# Reading a Nanobody Interface on a MoaD/ThiS Family Protein

The target is a MoaD/ThiS family protein, and the binder is a nanobody. Residues are numbered straight along each chain.

Target sequence: MPIHVKLFGDLRKKVDETISGTASLRLNVDDPEIERISDFLKKFNIGENEVYHIFVNTRYAGLTKKVKDGDKVSLFPANMSVLYKWYFKREENE

Starting nanobody, the first running best: QVQLVESGGGLVQVGGSLRLSCVVSGSFDNPILYGWYRQAPGKRREMVADIFSNGRIDYAGSVKGRFTISRDNAKKTSYLQMNNVKPEDTGVYYCRLLYRTAYWGQGTQVTVSS

Co-folded model of the target and the binder:
């Protein structure tokens, strides 16, 4: 069940330790063990306390949110609270 | 274009051993993980083992201590060593690669018989 995940900030390093720059890391994840946001975090050893904001299809979501084929998921670290406002503004204008 | 080819499946007796291989061809940078999944008839495909680029390895509880995943980055190959196999290990085994998207092999049948 493919979902489209964007990782921001230092969350990107949990997936690719060599990542550089500031652009989000985009993944197309097709993993039958991932049914909820929390399953994705567990898979990539991302602590629940390291994720401050979760969005699914531009709507705010929690750790237990079920994901489905085609969902767009964005994960923001604790130190990027200001940047999620820019993310929402961009999605609304697009 | 990335292609994954599994080999090494077949018939194995209960308590026996089998080694599966997955050779990846095509152009890509270092993968995020190599994995092995399996599907028994009438069941959902389930994780067996994942090996991550940083060396972390995850096993399904049902295979921990019996199966070992490894990889050879130079050969673009991952391996699943299956020891002390049980009837419940019967199924189609799929290798996978995650780079920026997930890639799956076509699967290789493993049948455990008494």
């Amino acid at each position: 069940m493919p979902i489209h995940v964007k990782l921001f900030g230092d969350l990107r390093k949990k997936v690719d330790e060599t990542i550089s720059g500031t652009a989000s890391l985009r993944l197309n994840v097709d993993d039958p063990e991932i049914e909820r946001i929390s399953d994705f975090l567990k898979k990539f050893n991302i602590g629940e306390n390291e994720v401050y904001h979760i969005f699914v299809n531009t709507r705010y979501a929690g750790l237990t949110k079920k994901v489905k084929d085609g969902d767009k998921v964005s994960l923001f670290p604790a130190n990027m609270s200001v940047l999620y406002k820019w993310y929402f503004k961009r999605e609304e204008n697009e | 274009q990335v292609q994954l080819v599994e080999s090494g499946g077949g018939l194995v007796q209960v308590g026996g051993s089998l080694r599966l291989s997955c050779v990846v061809s095509g152009s890509f940078d270092n993968p995020i993980l190599y994995g092995w999944y399996r599907q028994a008839p009438g069941k959902r495909r389930e994780m067996v083992a994942d090996i991550f680029s940083n060396g972390r390895i995850d096993y399904a509880g049902s295979v921990k201590g019996r199966f070992t995943i490894s990889r050879d980055n130079a050969k673009k190959t991952s391996y699943l060593q299956m020891n002390n196999v049980k009837p419940e290990d019967t199924g189609v085994y799929y290798c996978r690669l995650l780079y920026r998207t997930a890639y799956w092999g076509q699967g290789t049948q493993v049948t455990v018989s008494s």

Nobody has measured binding here; every structure and every effect described below is computed by a structure prediction model.

## 1. R100H

What happens when R100, in the binder's CDR3, becomes histidine? R100 forms a salt bridge with the target's D16, rests against L25, and pairs backbone to backbone with N28.

Result: The substitution is predicted to diminish binding by a large margin, so the starting design remains the running best. The model finds no reliable placement for H100. A likely reason is charge: histidine is shorter than arginine and mostly neutral, so it is a weaker partner for D16.

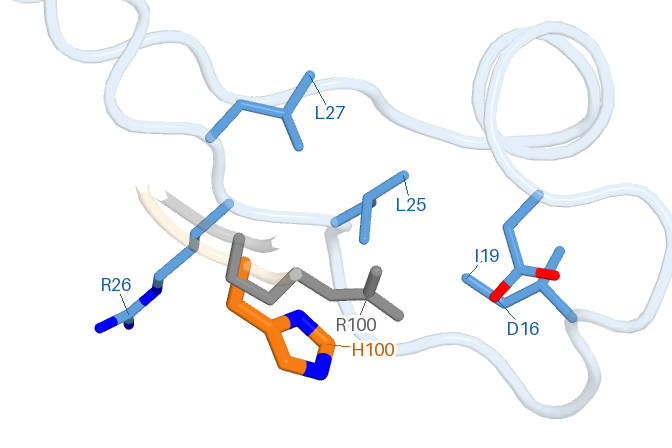
R100H in close-up, with the old side chain gray, the new one orange, and target residues including D16, L25 and L27 blue. Here and below, any dashes link polar atoms that lie close in one sampled model; the description keeps to bonds found in a majority of the models.

## 2. R56K/R96V

Can two arginines be replaced together? R56, in CDR2, hydrogen-bonds to the backbone of the target's K43. R96, in CDR3, forms a salt bridge with D31 and hydrogen-bonds to the backbone of D30, though it also sits near the like-charged K43.

Result: A large predicted loss; the running best stands. Neither new side chain is placed with confidence. Valine cannot form a salt bridge with D31, which probably hurts, but the pair leaves the share of each substitution unknown.

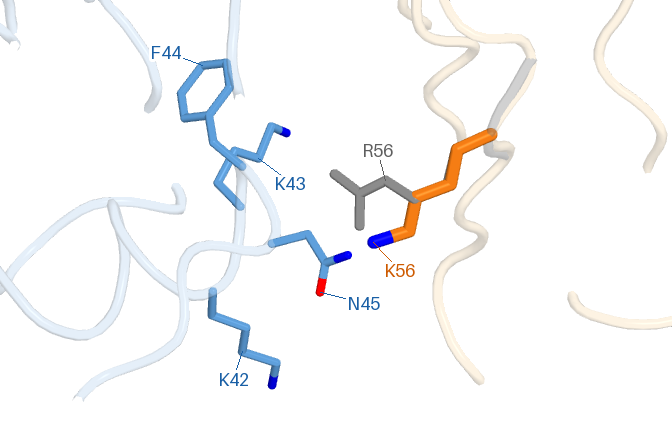
R56K, laid onto the earlier design's pose, near the target's K43, F44 and N45.

## 3. R56S

What if R56 alone changes, this time to serine? Its contact is the side-chain hydrogen bond to the backbone of the target's K43.

Result: Binding is again predicted to drop sharply, and the running best is kept. S56 has no dependable position in the model. Serine is polar but much shorter than arginine, so it may simply fail to reach K43.

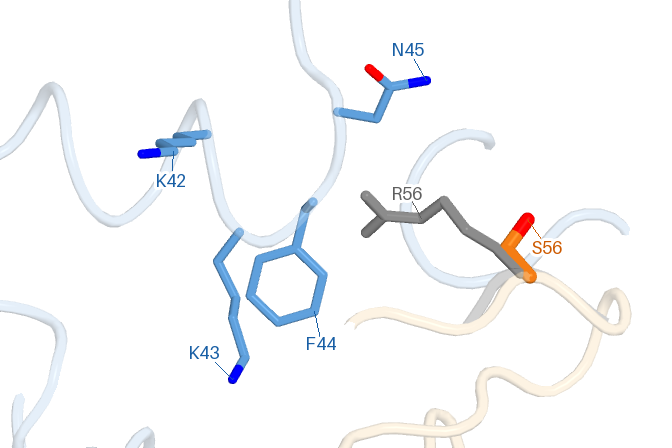
R56S, laid onto the earlier design's pose, near the target's K43, F44 and N45.

## 4. T101N/A102R

How do two neighboring CDR3 positions take larger side chains? T101 only grazes the target's N28. A102 pairs backbone to backbone with N28 and lies against D30.

Result: This variant brings a large predicted loss and is set aside. The model is unsure where either new residue goes. Arginine's bulk in place of a tiny alanine is one possible cause, but T101N cannot be ruled out.

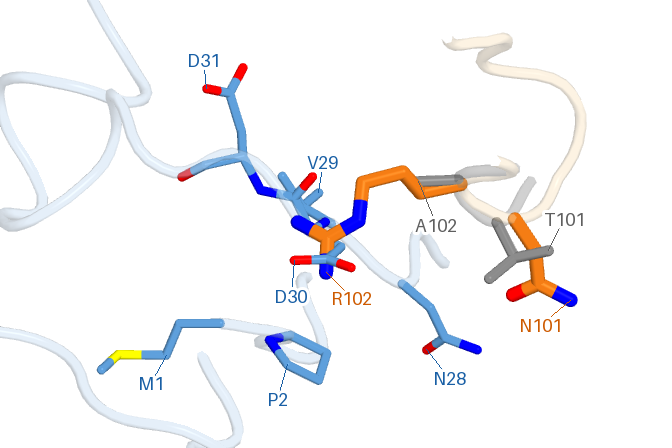
T101N and A102R, laid onto the earlier design's pose, near the target's N28, V29, D30 and D31.

## 5. R96K

Does the positive charge at position 96 have to come from arginine? R96 bridges to the target's D31, rests against it, bonds to the backbone of D30, and has K43 as a like-charged neighbor.

Result: The substitution is predicted to boost binding, a plain gain, and R96K joins the running best. K96 keeps the salt bridge and the bond to D30's backbone, while the binder's W104 now also rests against D30. Lysine preserves the charge that suits D31; why it should surpass arginine is not clear from the contacts.

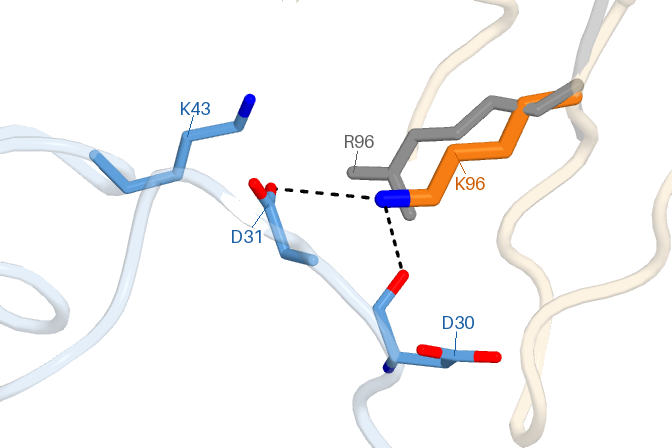
R96K near the target's D30, D31 and K43.

## 6. F52L

Will another greasy side chain do the work of F52? This CDR2 phenylalanine lies against the target's K43 and F44.

Result: Evidently not, according to the model: the predicted loss is large, and F52 stays. L52 has no trustworthy placement. Leucine is hydrophobic but lacks an aromatic ring, which may matter beside F44.

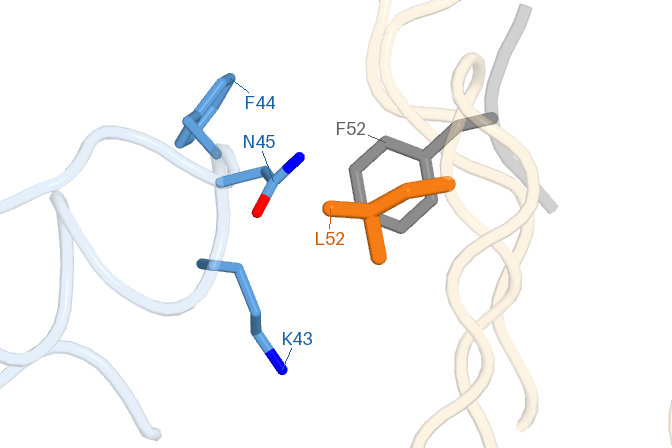
F52L near the target's K43, F44 and N45.

## 7. I32V/L98Y

What follows from trimming I32 in CDR1 while enlarging L98 in CDR3? I32 sits against the target's V15 and F44, and L98 also meets F44.

Result: Binding is predicted to fall steeply, so the running best does not change. Both new residues lack a settled position. Valine fills less space and tyrosine brings bulk and a polar group, either of which could disturb the fit around F44; the variant does not separate them.

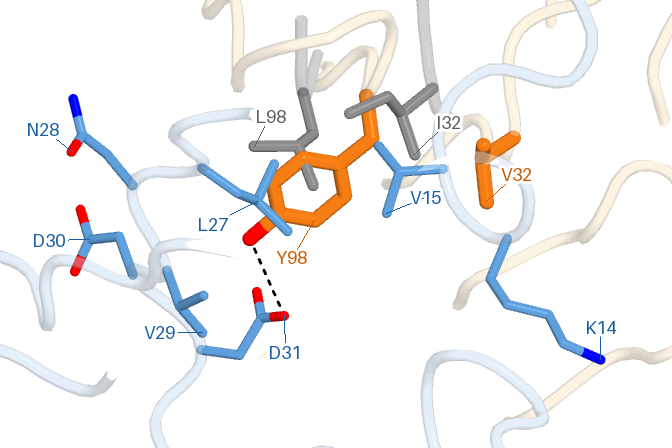
I32V and L98Y near the target's V15, N28, D30 and D31.

## 8. I32F/Y99L

Suppose I32 grows to phenylalanine while Y99, in CDR3, shrinks to leucine. I32 touches the target's V15 and F44; Y99 makes only marginal contact with L27.

Result: There is a predicted loss, plain but not among the large ones, and the variant is dropped. F32 still reaches V15 and F44, and L99 still brushes L27, but the binder's F52 loses its contact with F44. The larger ring at 32 may crowd F52, though the effect could also come from Y99L.

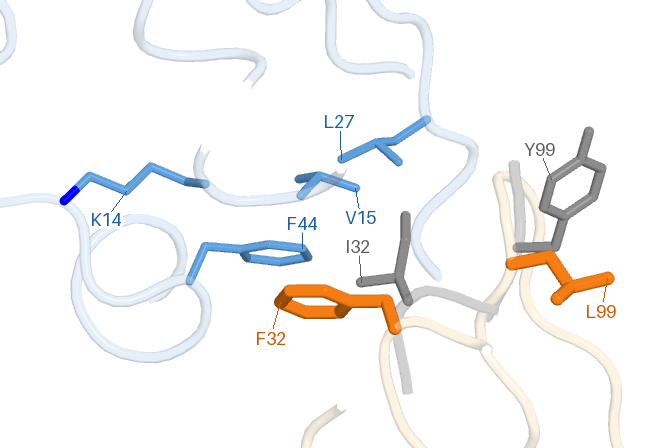
I32F and Y99L near the target's V15, L27 and F44.

## 9. D50R/A102S

What if a CDR2 charge is reversed while A102 gains a hydroxyl? D50 forms a salt bridge with the target's K43, with the like-charged D31 nearby. A102 pairs with N28's backbone and rests on D30.

Result: A large predicted loss leaves the running best intact. Neither residue is positioned with confidence. R50 would place a positive charge near K43, a likely source of repulsion, but A102S changes here too.

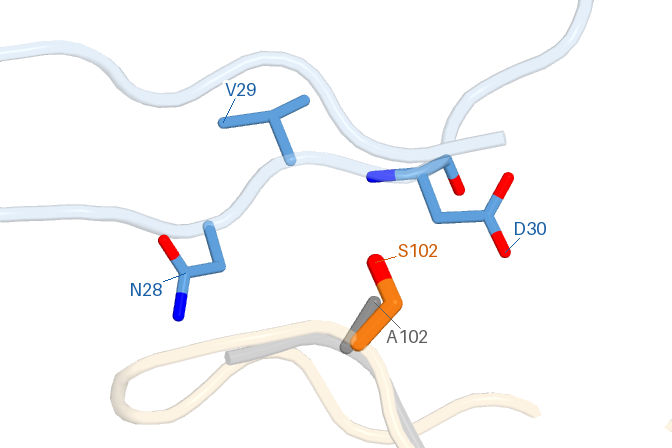
A102S, laid onto the earlier design's pose, near the target's N28, V29 and D30.

## 10. N54Q

Does a slightly longer amide matter at N54? This CDR2 residue has only a fleeting contact with the target's E17.

Result: Predicted binding is essentially unchanged, and N54 is retained. Q54 lightly touches K14 as well as E17. Exchanging one neutral amide for another at the edge of the interface would be expected to change little.

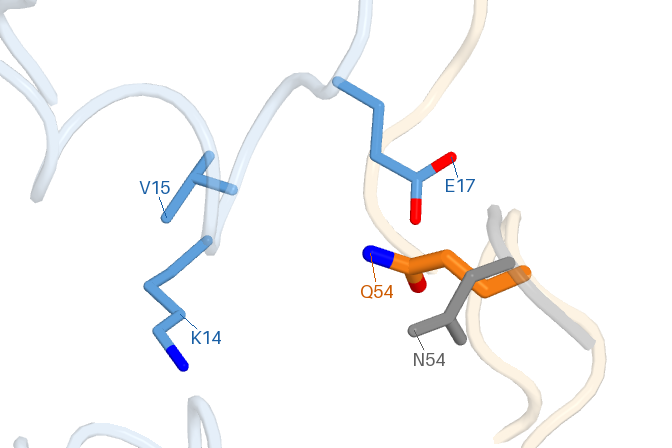
N54Q near the target's K14, V15 and E17.

## 11. A102D

Can A102 carry an acid, with the target's D30 so close? The alanine pairs backbone to backbone with N28 and lies against D30.

Result: The variant shows a plain predicted gain and becomes the running best. D102 keeps the pairing with N28, hydrogen-bonds to D30's backbone, and touches V29. Elsewhere in the binder, L33 gains F44, Y37 gains D31 and R45 gains P32, while F52 loses K43 and both K96 and W104 lose hydrogen bonds to D30. The new polar bond may outweigh the nearby like charge.

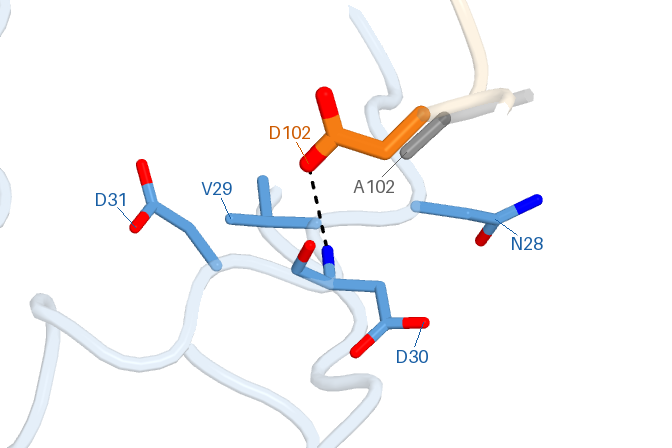
A102D near the target's N28, V29, D30 and D31.

## 12. F52Q

Could a polar side chain replace F52? In the running best, F52 rests against the target's F44.

Result: The predicted loss is large, and F52 remains. Q52 does hydrogen-bond to K43's backbone, and the binder's R56 now touches N45, but L33 loses F44. One new hydrogen bond apparently does not make up for the missing aromatic surface.

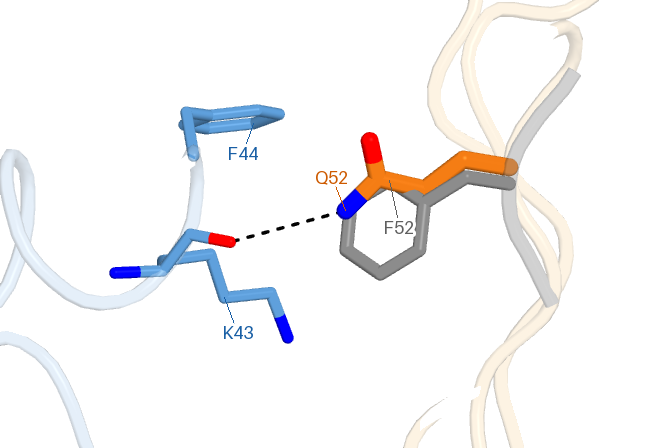
F52Q near the target's K43 and F44.

## 13. L33P

How does L33, a CDR1 residue resting against the target's F44, tolerate proline?

Result: Poorly, by prediction: binding diminishes greatly, and L33 is kept. P33 has no reliable placement. Proline is more rigid and gives up leucine's flexible side chain, which may upset both the loop and its contact with F44.

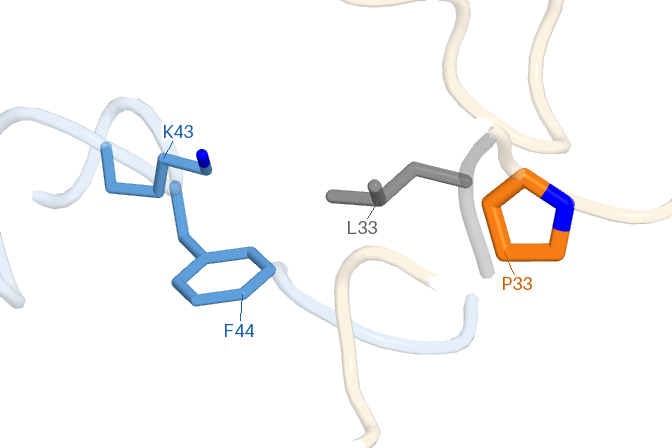
L33P, laid onto the earlier design's pose, near the target's K43 and F44.

## 14. D102S

Is the negative charge at 102 needed, or will a small polar group do? D102 pairs with N28, bonds to D30's backbone, and touches V29 and D30.

Result: No meaningful change is predicted, and D102 is retained. S102 keeps the pairing and hydrogen-bonds to the backbones of N28 and D30. K96 and W104 regain their bonds to D30, while L33, Y37 and R45 lose the contacts that came with D102. Small size and polarity seem to matter more than charge. This variant also equals the ninth without D50R, which pins that earlier large loss on D50R.

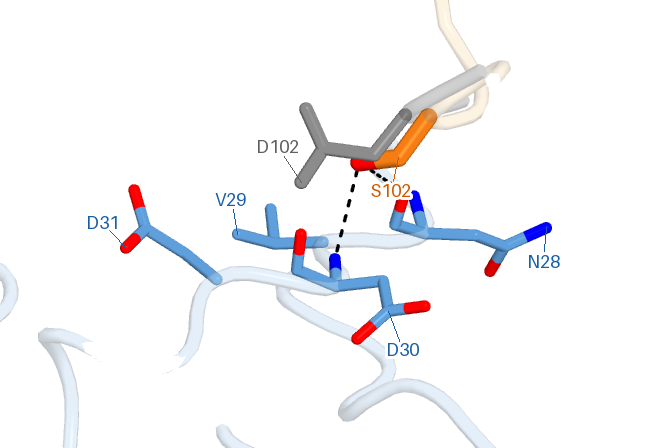
D102S near the target's N28, V29, D30 and D31.

## 15. N54Q/Y99H

What do two light-contact positions do when changed together? N54 grazes the target's E17, and Y99 grazes L27.

Result: Predicted binding holds level, so the running best stays. Q54 now rests more firmly against E17, while H99 still just brushes L27. Neither position appears to carry much of the interface.

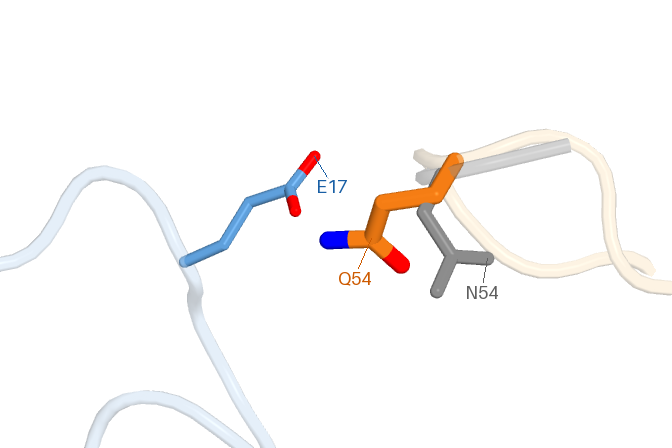
N54Q near the target's E17.

## 16. F52D

What does an acid do in place of F52, whose ring rests on the target's F44?

Result: Binding is predicted to suffer a large loss, and F52 stays once more. D52 cannot be placed dependably. Its charge might suit nearby K43, but it offers no aromatic surface to F44.

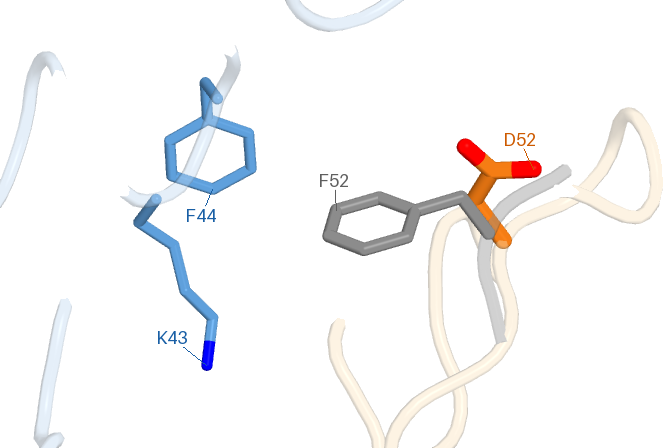
F52D, laid onto the earlier design's pose, near the target's K43 and F44.

## 17. S53G/K96R

What if CDR2 loses a small side chain while position 96 returns to arginine? S53 has no lasting contact with the target. K96 bridges to D31, with K43 close by.

Result: A plain predicted gain makes this the running best. R96 keeps the salt bridge and also rests against D31. The binder's I32 gains L27 and F44, and F52 regains K43, while Y37 loses D31 and D102 loses V29. Glycine's flexibility may help CDR2 settle, but the two substitutions are not separated.

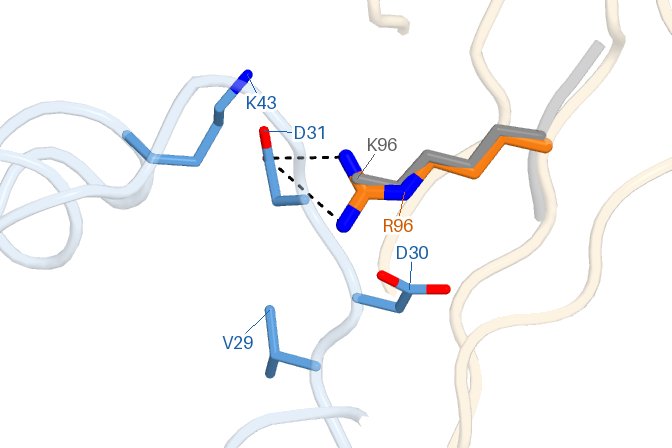
K96R near the target's V29, D30, D31 and K43.

## The overall best

The last variant is the overall best, with a large predicted gain over the start. Because position 96 went to lysine and back, only S53G and A102D distinguish it from the starting design.

Final sequence: QVQLVESGGGLVQVGGSLRLSCVVSGSFDNPILYGWYRQAPGKRREMVADIFGNGRIDYAGSVKGRFTISRDNAKKTSYLQMNNVKPEDTGVYYCRLLYRTDYWGQGTQVTVSS

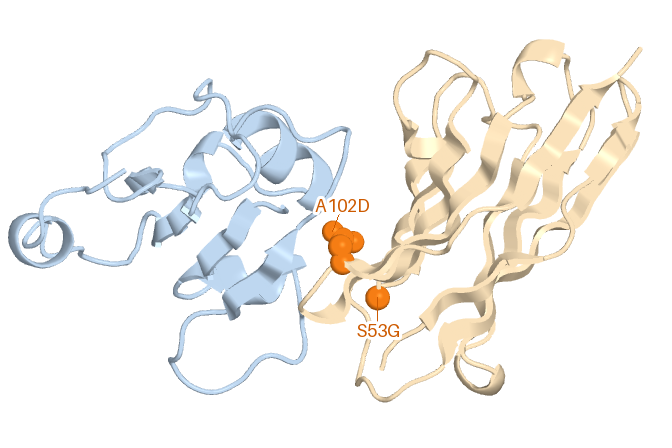
The whole final complex, target pale blue and binder pale orange, with side chains that differ from the start as orange spheres.

## What does this target want from a binder?

The predictions favor an aromatic ring at F52 against the target's F44: leucine, glutamine and aspartate all cost heavily. Leucine at 33 is favored over proline beside the same residue. I32 and L98 also serve this greasy patch, though their substitutions were tested only in pairs.

Charge matters around it. R100 suits D16, and D50 suits K43, where a reversed charge is strongly disfavored. R56 is favored over serine for reaching K43's backbone; lysine there was never tested alone. Position 96 wants a positive charge facing D31, with the choice between lysine and arginine apparently depending on the rest of the design.

At 102, small polar residues, aspartate or serine, are favored for bonding to D30's backbone. Arginine there is best avoided, with some doubt because T101 changed too. N54 tolerates glutamine, leaving it freer for other design needs.